A helix, a neighbouring strand and the loops beside them pose a mixed problem in recognition. At this site on a YjcQ family protein from Faecalibaculum rodentium, aromatic and aliphatic side chains lie among charged groups and exposed backbone, so a binder must cover nonpolar surface without stranding polar atoms away from water. The binder here is a 117-residue nanobody. All structures and binding outcomes described are computed predictions, and none comes from an experiment.

Target sequence: MSKTDLHVIVYKLLRYVYEFNRHGILPDLMNAHDLVPVPERYFNQAVRELSYGGFVRWTFLPCMEITLKGDEFLTENRQMQKARDFLGIEFEARLSGLFIQ

Starting nanobody, numbered sequentially along the chain: EVQLVESGGGLVQTGGSLRLSCTASGSILNFFRMGWYRQVPGTQYELVAGIDINDNIDYEDSVKGRFTISRDNAKNTLYLQMNSLKPEDTGMYYCAGLDAETVRMSWGQGTQVTVSS

The predicted pose of the binder on its target:
Amino acid sequence: MSKTDLHVIVYKLLRYVYEFNRHGILPDLMNAHDLVPVPERYFNQAVRELSYGGFVRWTFLPCMEITLKGDEFLTENRQMQKARDFLGIEFEARLSGLFIQ
Amino acid sequence: EVQLVESGGGLVQTGGSLRLSCTASGSILNFFRMGWYRQVPGTQYELVAGIDINDNIDYEDSVKGRFTISRDNAKNTLYLQMNSLKPEDTGMYYCAGLDAETVRMSWGQGTQVTVSS
Repeated sequence: MSKTDLHVIVYKLLRYVYEFNRHGILPDLMNAHDLVPVPERYFNQAVRELSYGGFVRWTFLPCMEITLKGDEFLTENRQMQKARDFLGIEFEARLSGLFIQ
Repeated sequence: EVQLVESGGGLVQTGGSLRLSCTASGSILNFFRMGWYRQVPGTQYELVAGIDINDNIDYEDSVKGRFTISRDNAKNTLYLQMNSLKPEDTGMYYCAGLDAETVRMSWGQGTQVTVSS
């Protein structure tokens, strides 16, 4: 598994959506792309996977909200668990740092 | 890039009805979500009604029970049936959709709705 693996990109994006949502914030596509700085083609494919899979919904253009299916996918899917383990404590610390201000 | 063209706006008296149409240049199934937005001059755009690929529908509170969003996938057309119109419904109405291929918003040109007292 690598940083450019689609599962890793999907995990990062969905995890950011989850964390923003639990803090009462609906992230837009520009903010999300800044947080997951990969080429647009790969970013757009991850967005398609999340939307077509029903893991996010669009409540505020172009803002994202995680669904119950997305929450389950994030925590229980084997590939998402592998992506979390690959990214490790460094990613977890980065996530925590976004909201301490 | 799929283009959107609105029609059906006009002048109507309070209590009247209008039906807005939004015809797409391609398949509307290529949008994650489509919706109708409106802007009264000097205000921000607001979502009036939205529908996603799975037929989940949202309405702004002030239009619930009066407006109905629907789509005809075979005709690539999104509709907004507006009943019991009020002066505060006056504004420019836009059809918009989040294109799944480009992951960008597509907007129509807008159609004016004016509700007189």

At the start, the target's Trp58 is met by the binder's Phe32 and Arg33, from the CDR1 loop, and Leu98, from CDR3. Further along CDR3, the backbone of residues 100 to 102 hydrogen-bonds to target Arg48 and Asn44. Each mutant is made from the running best, initially this design, and compared with it.

Changing phenylalanine 32 to tyrosine and leucine 98 to phenylalanine gives a far poorer predicted binder. Beforehand, Phe32 rests against target Val47, Arg48, Ser51, Tyr52 and Trp58, and Leu98 also meets Trp58. The mutant cannot be placed reliably on the target. Both mutations add bulk near the same tryptophan, so crowding is plausible, but neither can be singled out.

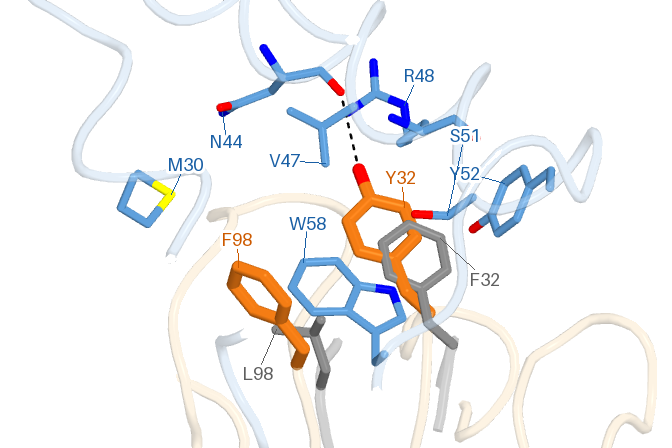
Phenylalanine 32 to tyrosine and leucine 98 to phenylalanine, with old side chains gray, new ones orange and target residues, including Tyr52 and Trp58, blue. Only one of the repeated predictions is pictured each time, with dashes for its possible hydrogen bonds; the description keeps to bonds found in a majority of the models.

With arginine 33 to lysine and arginine 104 to tyrosine, the nanobody is a much poorer predicted binder. Arg33 normally hydrogen-bonds to the backbone of target Trp58 and lies against Trp58 and Leu61, while Arg104 in CDR3 forms a salt bridge with target Glu40. Lysine has a shorter reach and tyrosine lacks the charge, though without a dependable model of the complex either explanation is conjecture.

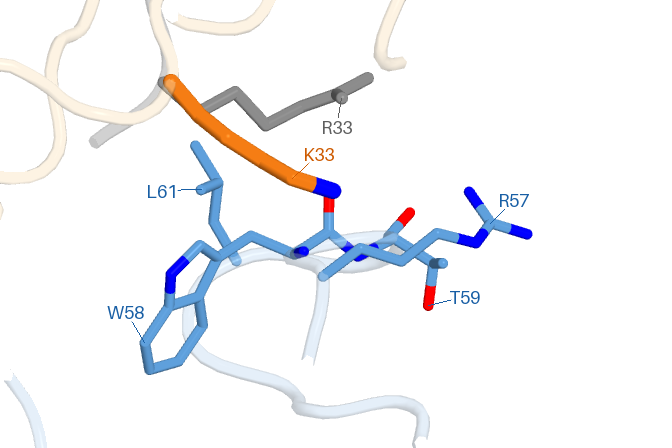
Arginine 33 to lysine, laid onto the earlier design's pose beside target Trp58, Thr59 and Leu61.

The single CDR3 mutation methionine 105 to tyrosine makes a far poorer predicted binder. The flexible methionine leans on target Leu61, whereas the tyrosine mutant has no well-defined binding mode. A rigid ring probably adapts less readily to this target loop.

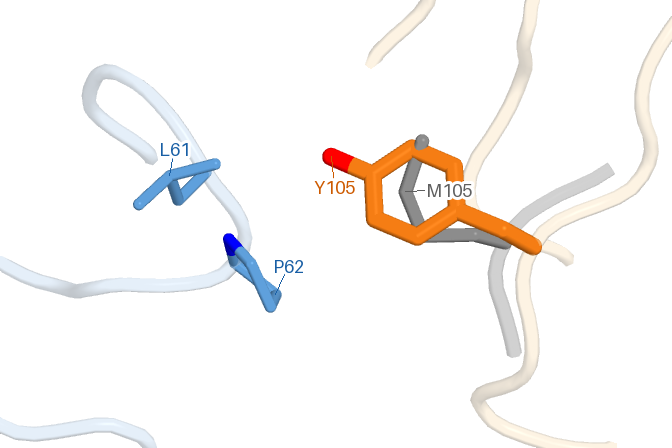
Methionine 105 to tyrosine near target Leu61 and Pro62.

Leucine 98 to isoleucine, together with methionine 105 to phenylalanine, yields a poorer predicted binder. The two positions keep their respective target partners, Trp58 and Leu61. The binder even gains a hydrogen bond from Arg33 to the backbone of target Thr59, and contact between Val103 and target Trp58, so the contacts do not explain the decline.

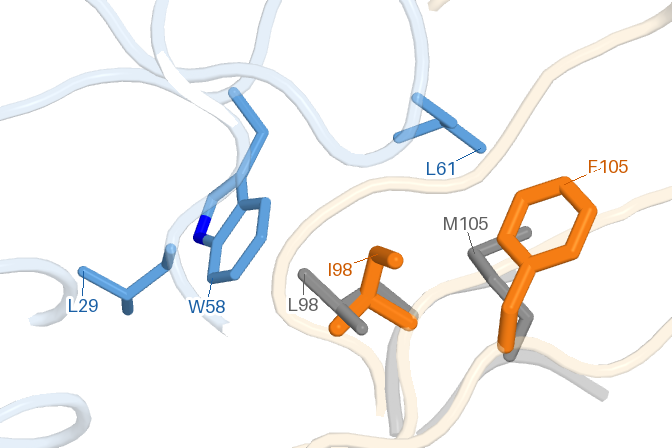
Leucine 98 to isoleucine and methionine 105 to phenylalanine, with target Leu29, Trp58 and Leu61.

A mutant carrying only leucine 98 to tyrosine is a far poorer predicted binder. Leucine's contact with target Trp58 gives way to a complex too uncertain to interpret. Although aromatic rings often pair well with tryptophan, the space beside this one may be too small for tyrosine.

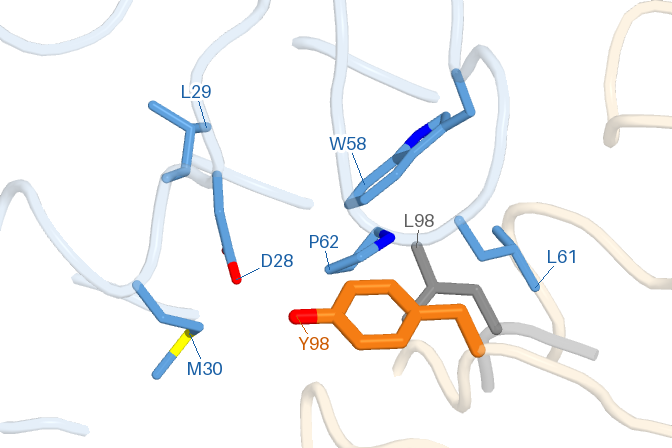
Leucine 98 to tyrosine among target Leu29, Met30, Trp58 and Leu61.

Mutating arginine 33 to phenylalanine and arginine 104 to lysine produces a better predicted binder, which becomes the running best. Phe33 gives up arginine's hydrogen bond and lies against target Trp58, Thr59 and Pro62, while Lys104 only grazes target Glu40. The binder's Leu98 now reaches target Leu29, and its Met105 shifts from target Leu61 to Pro62. A phenyl ring plausibly suits the nonpolar faces of tryptophan and proline, but the gain belongs to the two mutations jointly.

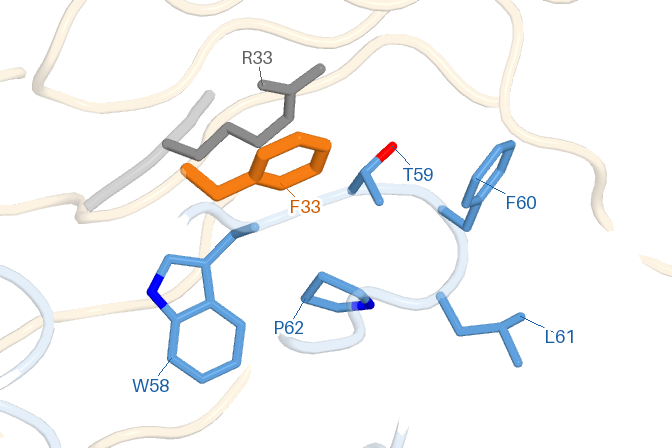
Arginine 33 to phenylalanine beside target Trp58, Thr59 and Pro62.

Glutamate 101 to serine, in CDR3, leaves predicted binding about the same, and the running best keeps glutamate. Either residue hydrogen-bonds to target Arg48 through its own backbone. The side chain's negative charge therefore seems to matter little, despite the nearby arginine.

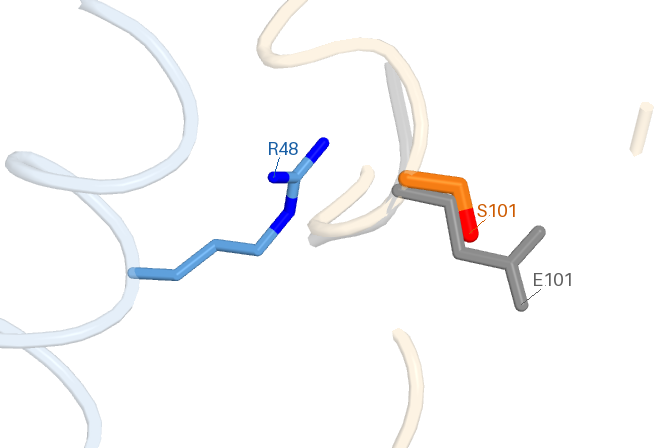
Glutamate 101 to serine beside target Arg48.

In CDR2, asparagine 54 to histidine and aspartate 58 to proline together make a better predicted binder, and both are carried forward. Where Asn54 only brushes target Ser51 and Gly54, His54 hydrogen-bonds to the backbone of Ser51 and Tyr52 and rests on Gly54. The binder's Ile53 also gains contact with target Tyr52. Pro58 lies against target Thr59, replacing aspartate's hydrogen bond to that residue and its salt bridge with target Arg57. Satisfying backbone groups at the helix end may outweigh those losses, although proline could also help by stiffening the binder.

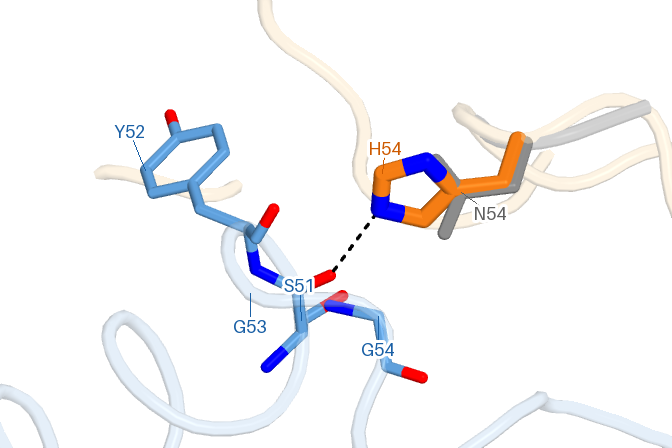
Asparagine 54 to histidine with target Ser51, Tyr52, Gly53 and Gly54.

Phenylalanine 32 to leucine, on its own, gives a better predicted binder and the new running best. Leu32 retains target Ser51 and Tyr52 but lets go of Val47, Arg48 and Trp58. Lost contacts do not by themselves explain a gain; perhaps the smaller side chain lets the surrounding loops settle more comfortably.

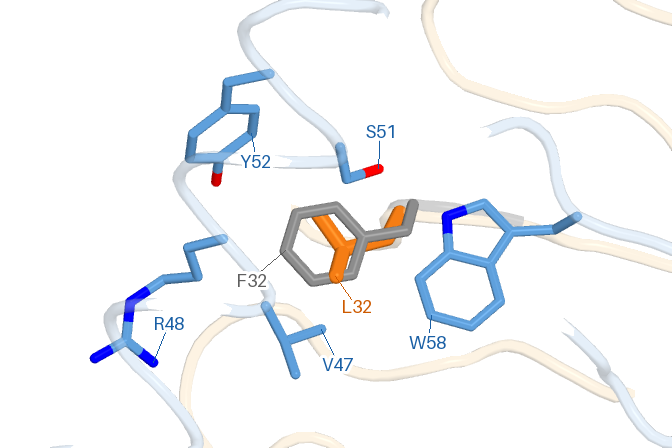
Phenylalanine 32 to leucine near target Ser51, Tyr52 and Trp58.

After the CDR3 mutation valine 103 to tyrosine, the design is a far poorer predicted binder. Valine sits among target Leu29, Asn44 and Val47, whereas tyrosine meets Met30, Val47 and Trp58. Elsewhere, the binder's Leu32 leaves target Ser51, Glu101 loses its backbone hydrogen bond to target Arg48, and Lys104 loses the salt bridge it makes with target Glu40 in the running best. Such scattered losses suggest that the large ring displaces the binder.

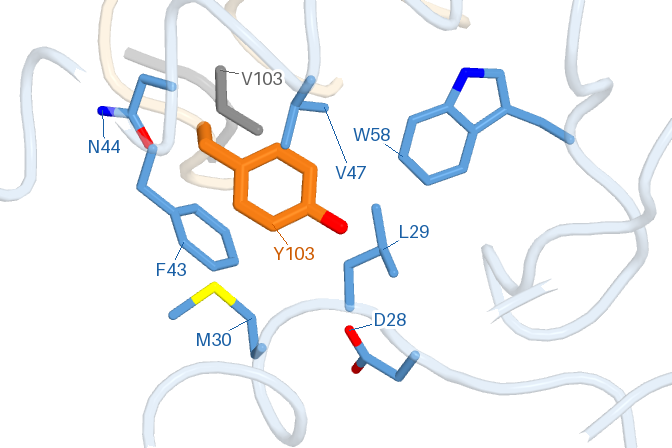
Valine 103 to tyrosine among target Leu29, Met30, Asn44, Val47 and Trp58.

Combining aspartate 52 to asparagine, in CDR2, with leucine 98 to valine results in a much poorer predicted binder. Asn52 engages target Arg57 and Trp58, which aspartate scarcely reaches, and hydrogen-bonds to the Trp58 backbone. Val98 keeps target Trp58 but exchanges Leu29 for Leu61. Meanwhile, the binder's Phe33 loses target Pro62, and its framework residues Tyr37 and Leu47 lose their respective links to the target's Phe60 backbone and Thr59. The new contacts appear to cost the fit along the strand and loop, though either mutation could be responsible.

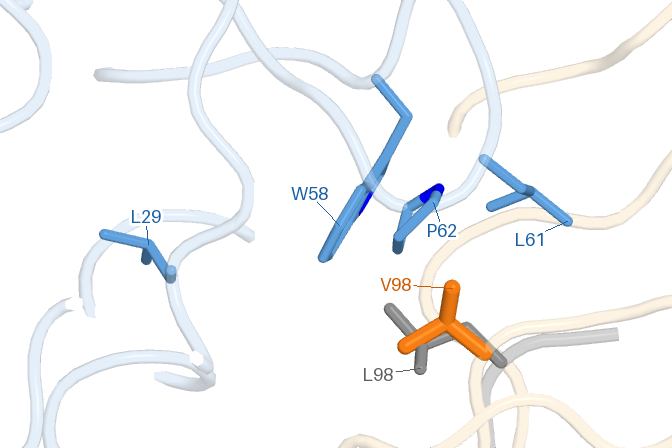
Leucine 98 to valine with target Leu29, Trp58 and Leu61.

The mutant with histidine 54 to glutamine and glutamate 101 to tyrosine is a comparable predicted binder and is not retained. Gln54 preserves histidine's hydrogen bonds to the target backbone at Ser51 and Tyr52, though not at Gly54. The Tyr101 backbone holds target Arg48 and adds Asn44, and the binder's Asp52 gains a bond to the target's Trp58 backbone. This is consistent with position 54 accepting another donor of similar reach, and position 101 acting through its main chain.

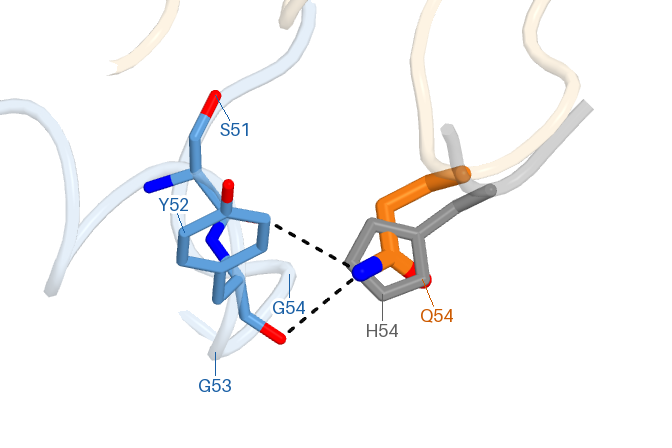
Histidine 54 to glutamine beside target Ser51, Tyr52 and Gly54.

Leucine 98 to phenylalanine, paired with alanine 100 to methionine, makes a far poorer predicted binder. In the running best, Leu98 spans target Leu29 and Trp58, and the Ala100 backbone bonds to target Arg48. No trustworthy arrangement emerges for the mutant. The result echoes the earlier rings at position 98, although methionine may contribute.

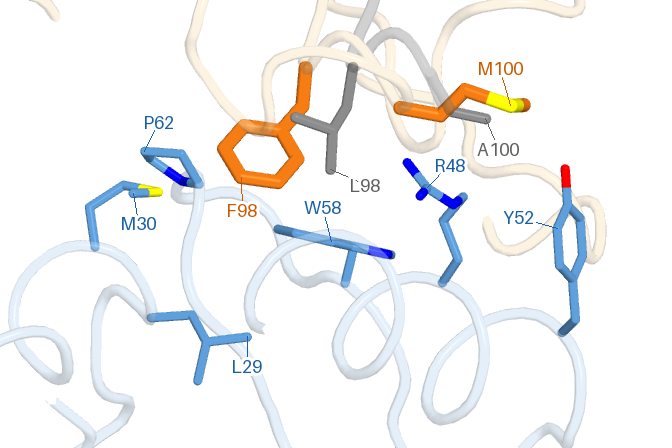
Leucine 98 to phenylalanine and alanine 100 to methionine near target Leu29, Arg48 and Trp58.

In CDR1, changing leucine 32 to asparagine and phenylalanine 33 to proline gives a much poorer predicted binder. The original pair covers target Ser51, Tyr52, Trp58 and Pro62, while the mutant's placement is uncertain. Asparagine puts a polar amide in place of hydrocarbon, and proline removes the aromatic ring and constrains the backbone. Either could undo the fit.

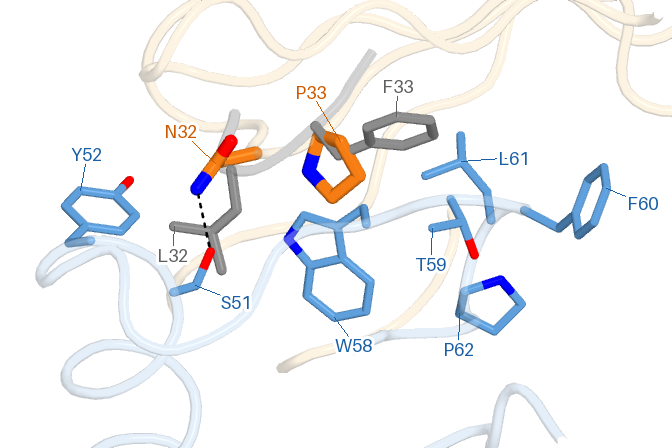
Leucine 32 to asparagine and phenylalanine 33 to proline with target Ser51, Tyr52, Trp58 and Pro62.

With threonine 102 to leucine and methionine 105 to tyrosine, the mutant is a far poorer predicted binder. Position 102 keeps its backbone bond to target Asn44, and position 105 still touches target Pro62. However, the binder's Leu47 parts from target Thr59, and its Lys104 no longer pairs with target Glu40. Tyrosine is the likelier cause, given its earlier effect alone.

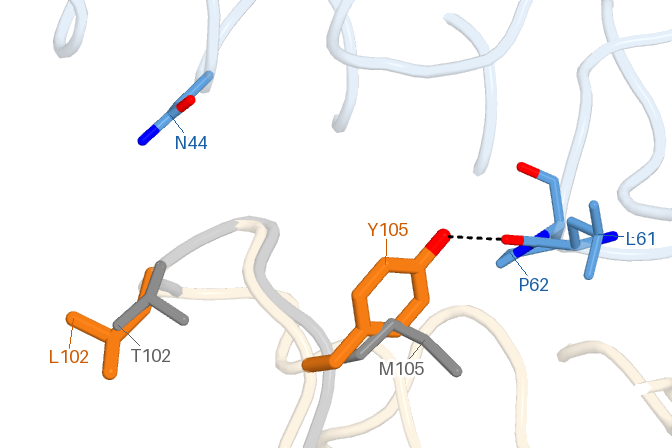
Threonine 102 to leucine and methionine 105 to tyrosine near target Asn44, Leu61 and Pro62.

Proline 58 to threonine and lysine 104 to asparagine together yield a poorer predicted binder. Proline's packing against target Thr59 dwindles to glancing contact, and the binder's Asn56 loses target Arg57. Short, neutral Asn104 cannot replace the salt bridge to target Glu40 and finds no lasting partner. Losses at either position could account for the decline.

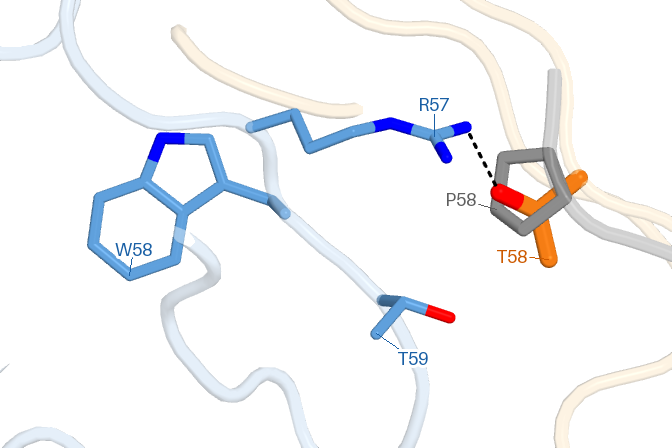
Proline 58 to threonine beside target Arg57, Trp58 and Thr59.

Mutating isoleucine 53 to tyrosine and valine 103 to asparagine produces a far poorer predicted binder. Both positions keep their target neighbours, Tyr52 for the former and Leu29, Asn44 and Val47 for the latter. The binder's Leu32 and Asp52 gain contact with target Trp58, but Leu32 loses target Ser51 and Glu101 loses its bond to target Arg48. Burying an amide against aliphatic side chains may be costly, though the effect of Tyr53 cannot be separated.

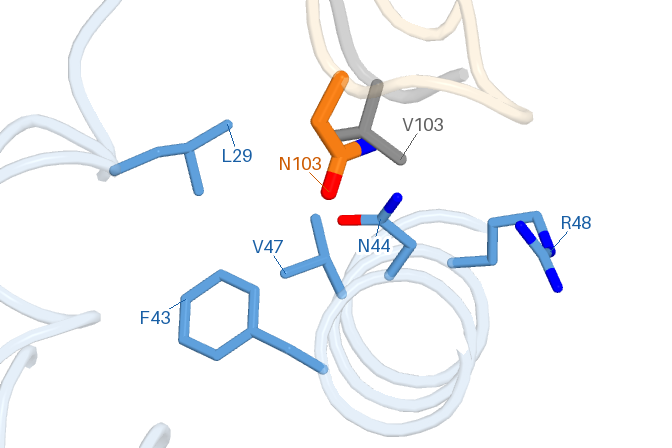
Valine 103 to asparagine among target Leu29, Asn44 and Val47.

The best design overall carries phenylalanine 32 to leucine, arginine 33 to phenylalanine, asparagine 54 to histidine, aspartate 58 to proline and arginine 104 to lysine. It is a far better predicted binder than the starting nanobody, and its interface is modelled with confidence.

Final sequence: EVQLVESGGGLVQTGGSLRLSCTASGSILNFLFMGWYRQVPGTQYELVAGIDIHDNIPYEDSVKGRFTISRDNAKNTLYLQMNSLKPEDTGMYYCAGLDAETVKMSWGQGTQVTVSS

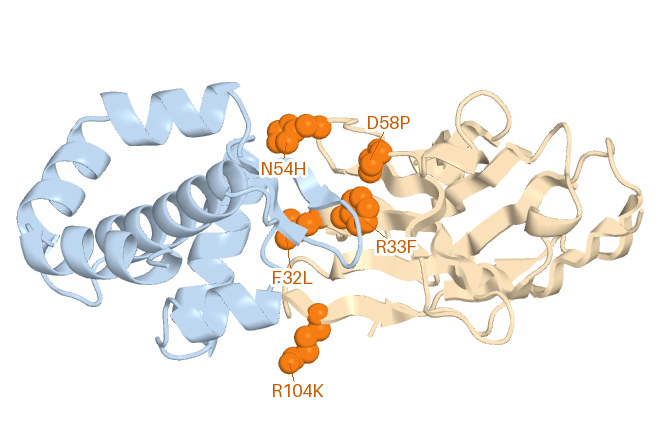
The whole final complex, with the target pale blue, the binder pale orange and side chains that differ from the start as orange spheres.

The predictions favor a binder that covers this target's nonpolar surface with closely sized side chains: Leu32 against target Ser51 and Tyr52, Phe33 against Trp58 and Pro62, Leu98 between Leu29 and Trp58, Val103 beside Leu29 and Val47, and flexible Met105 on Pro62. Of the retained mutations, only the one to Leu32 shows its benefit in isolation.

Around that core, they favor hydrogen bonds involving backbone. A donor such as histidine or glutamine at binder position 54 meets the end of the target helix, framework Tyr37 meets the target's Phe60 backbone, and the main chain of binder residues 100 to 102 holds target Arg48 and Asn44, with the side chain at 101 free to vary. Proline at binder position 58 and a positive residue at 104, facing target Thr59 and Glu40 respectively, complete the preferred pattern.

The clearest mutations to avoid are those to tyrosine at binder positions 98, 103 and 105, each of which sharply weakens predicted binding alone. Paired mutations also argue, less directly, against phenylalanine at 98 or 105, isoleucine or valine at 98, asparagine at 32 or 103, and proline at 33. At this site, predicted binding appears to depend more on how well a side chain fits than on how many neighbours it touches.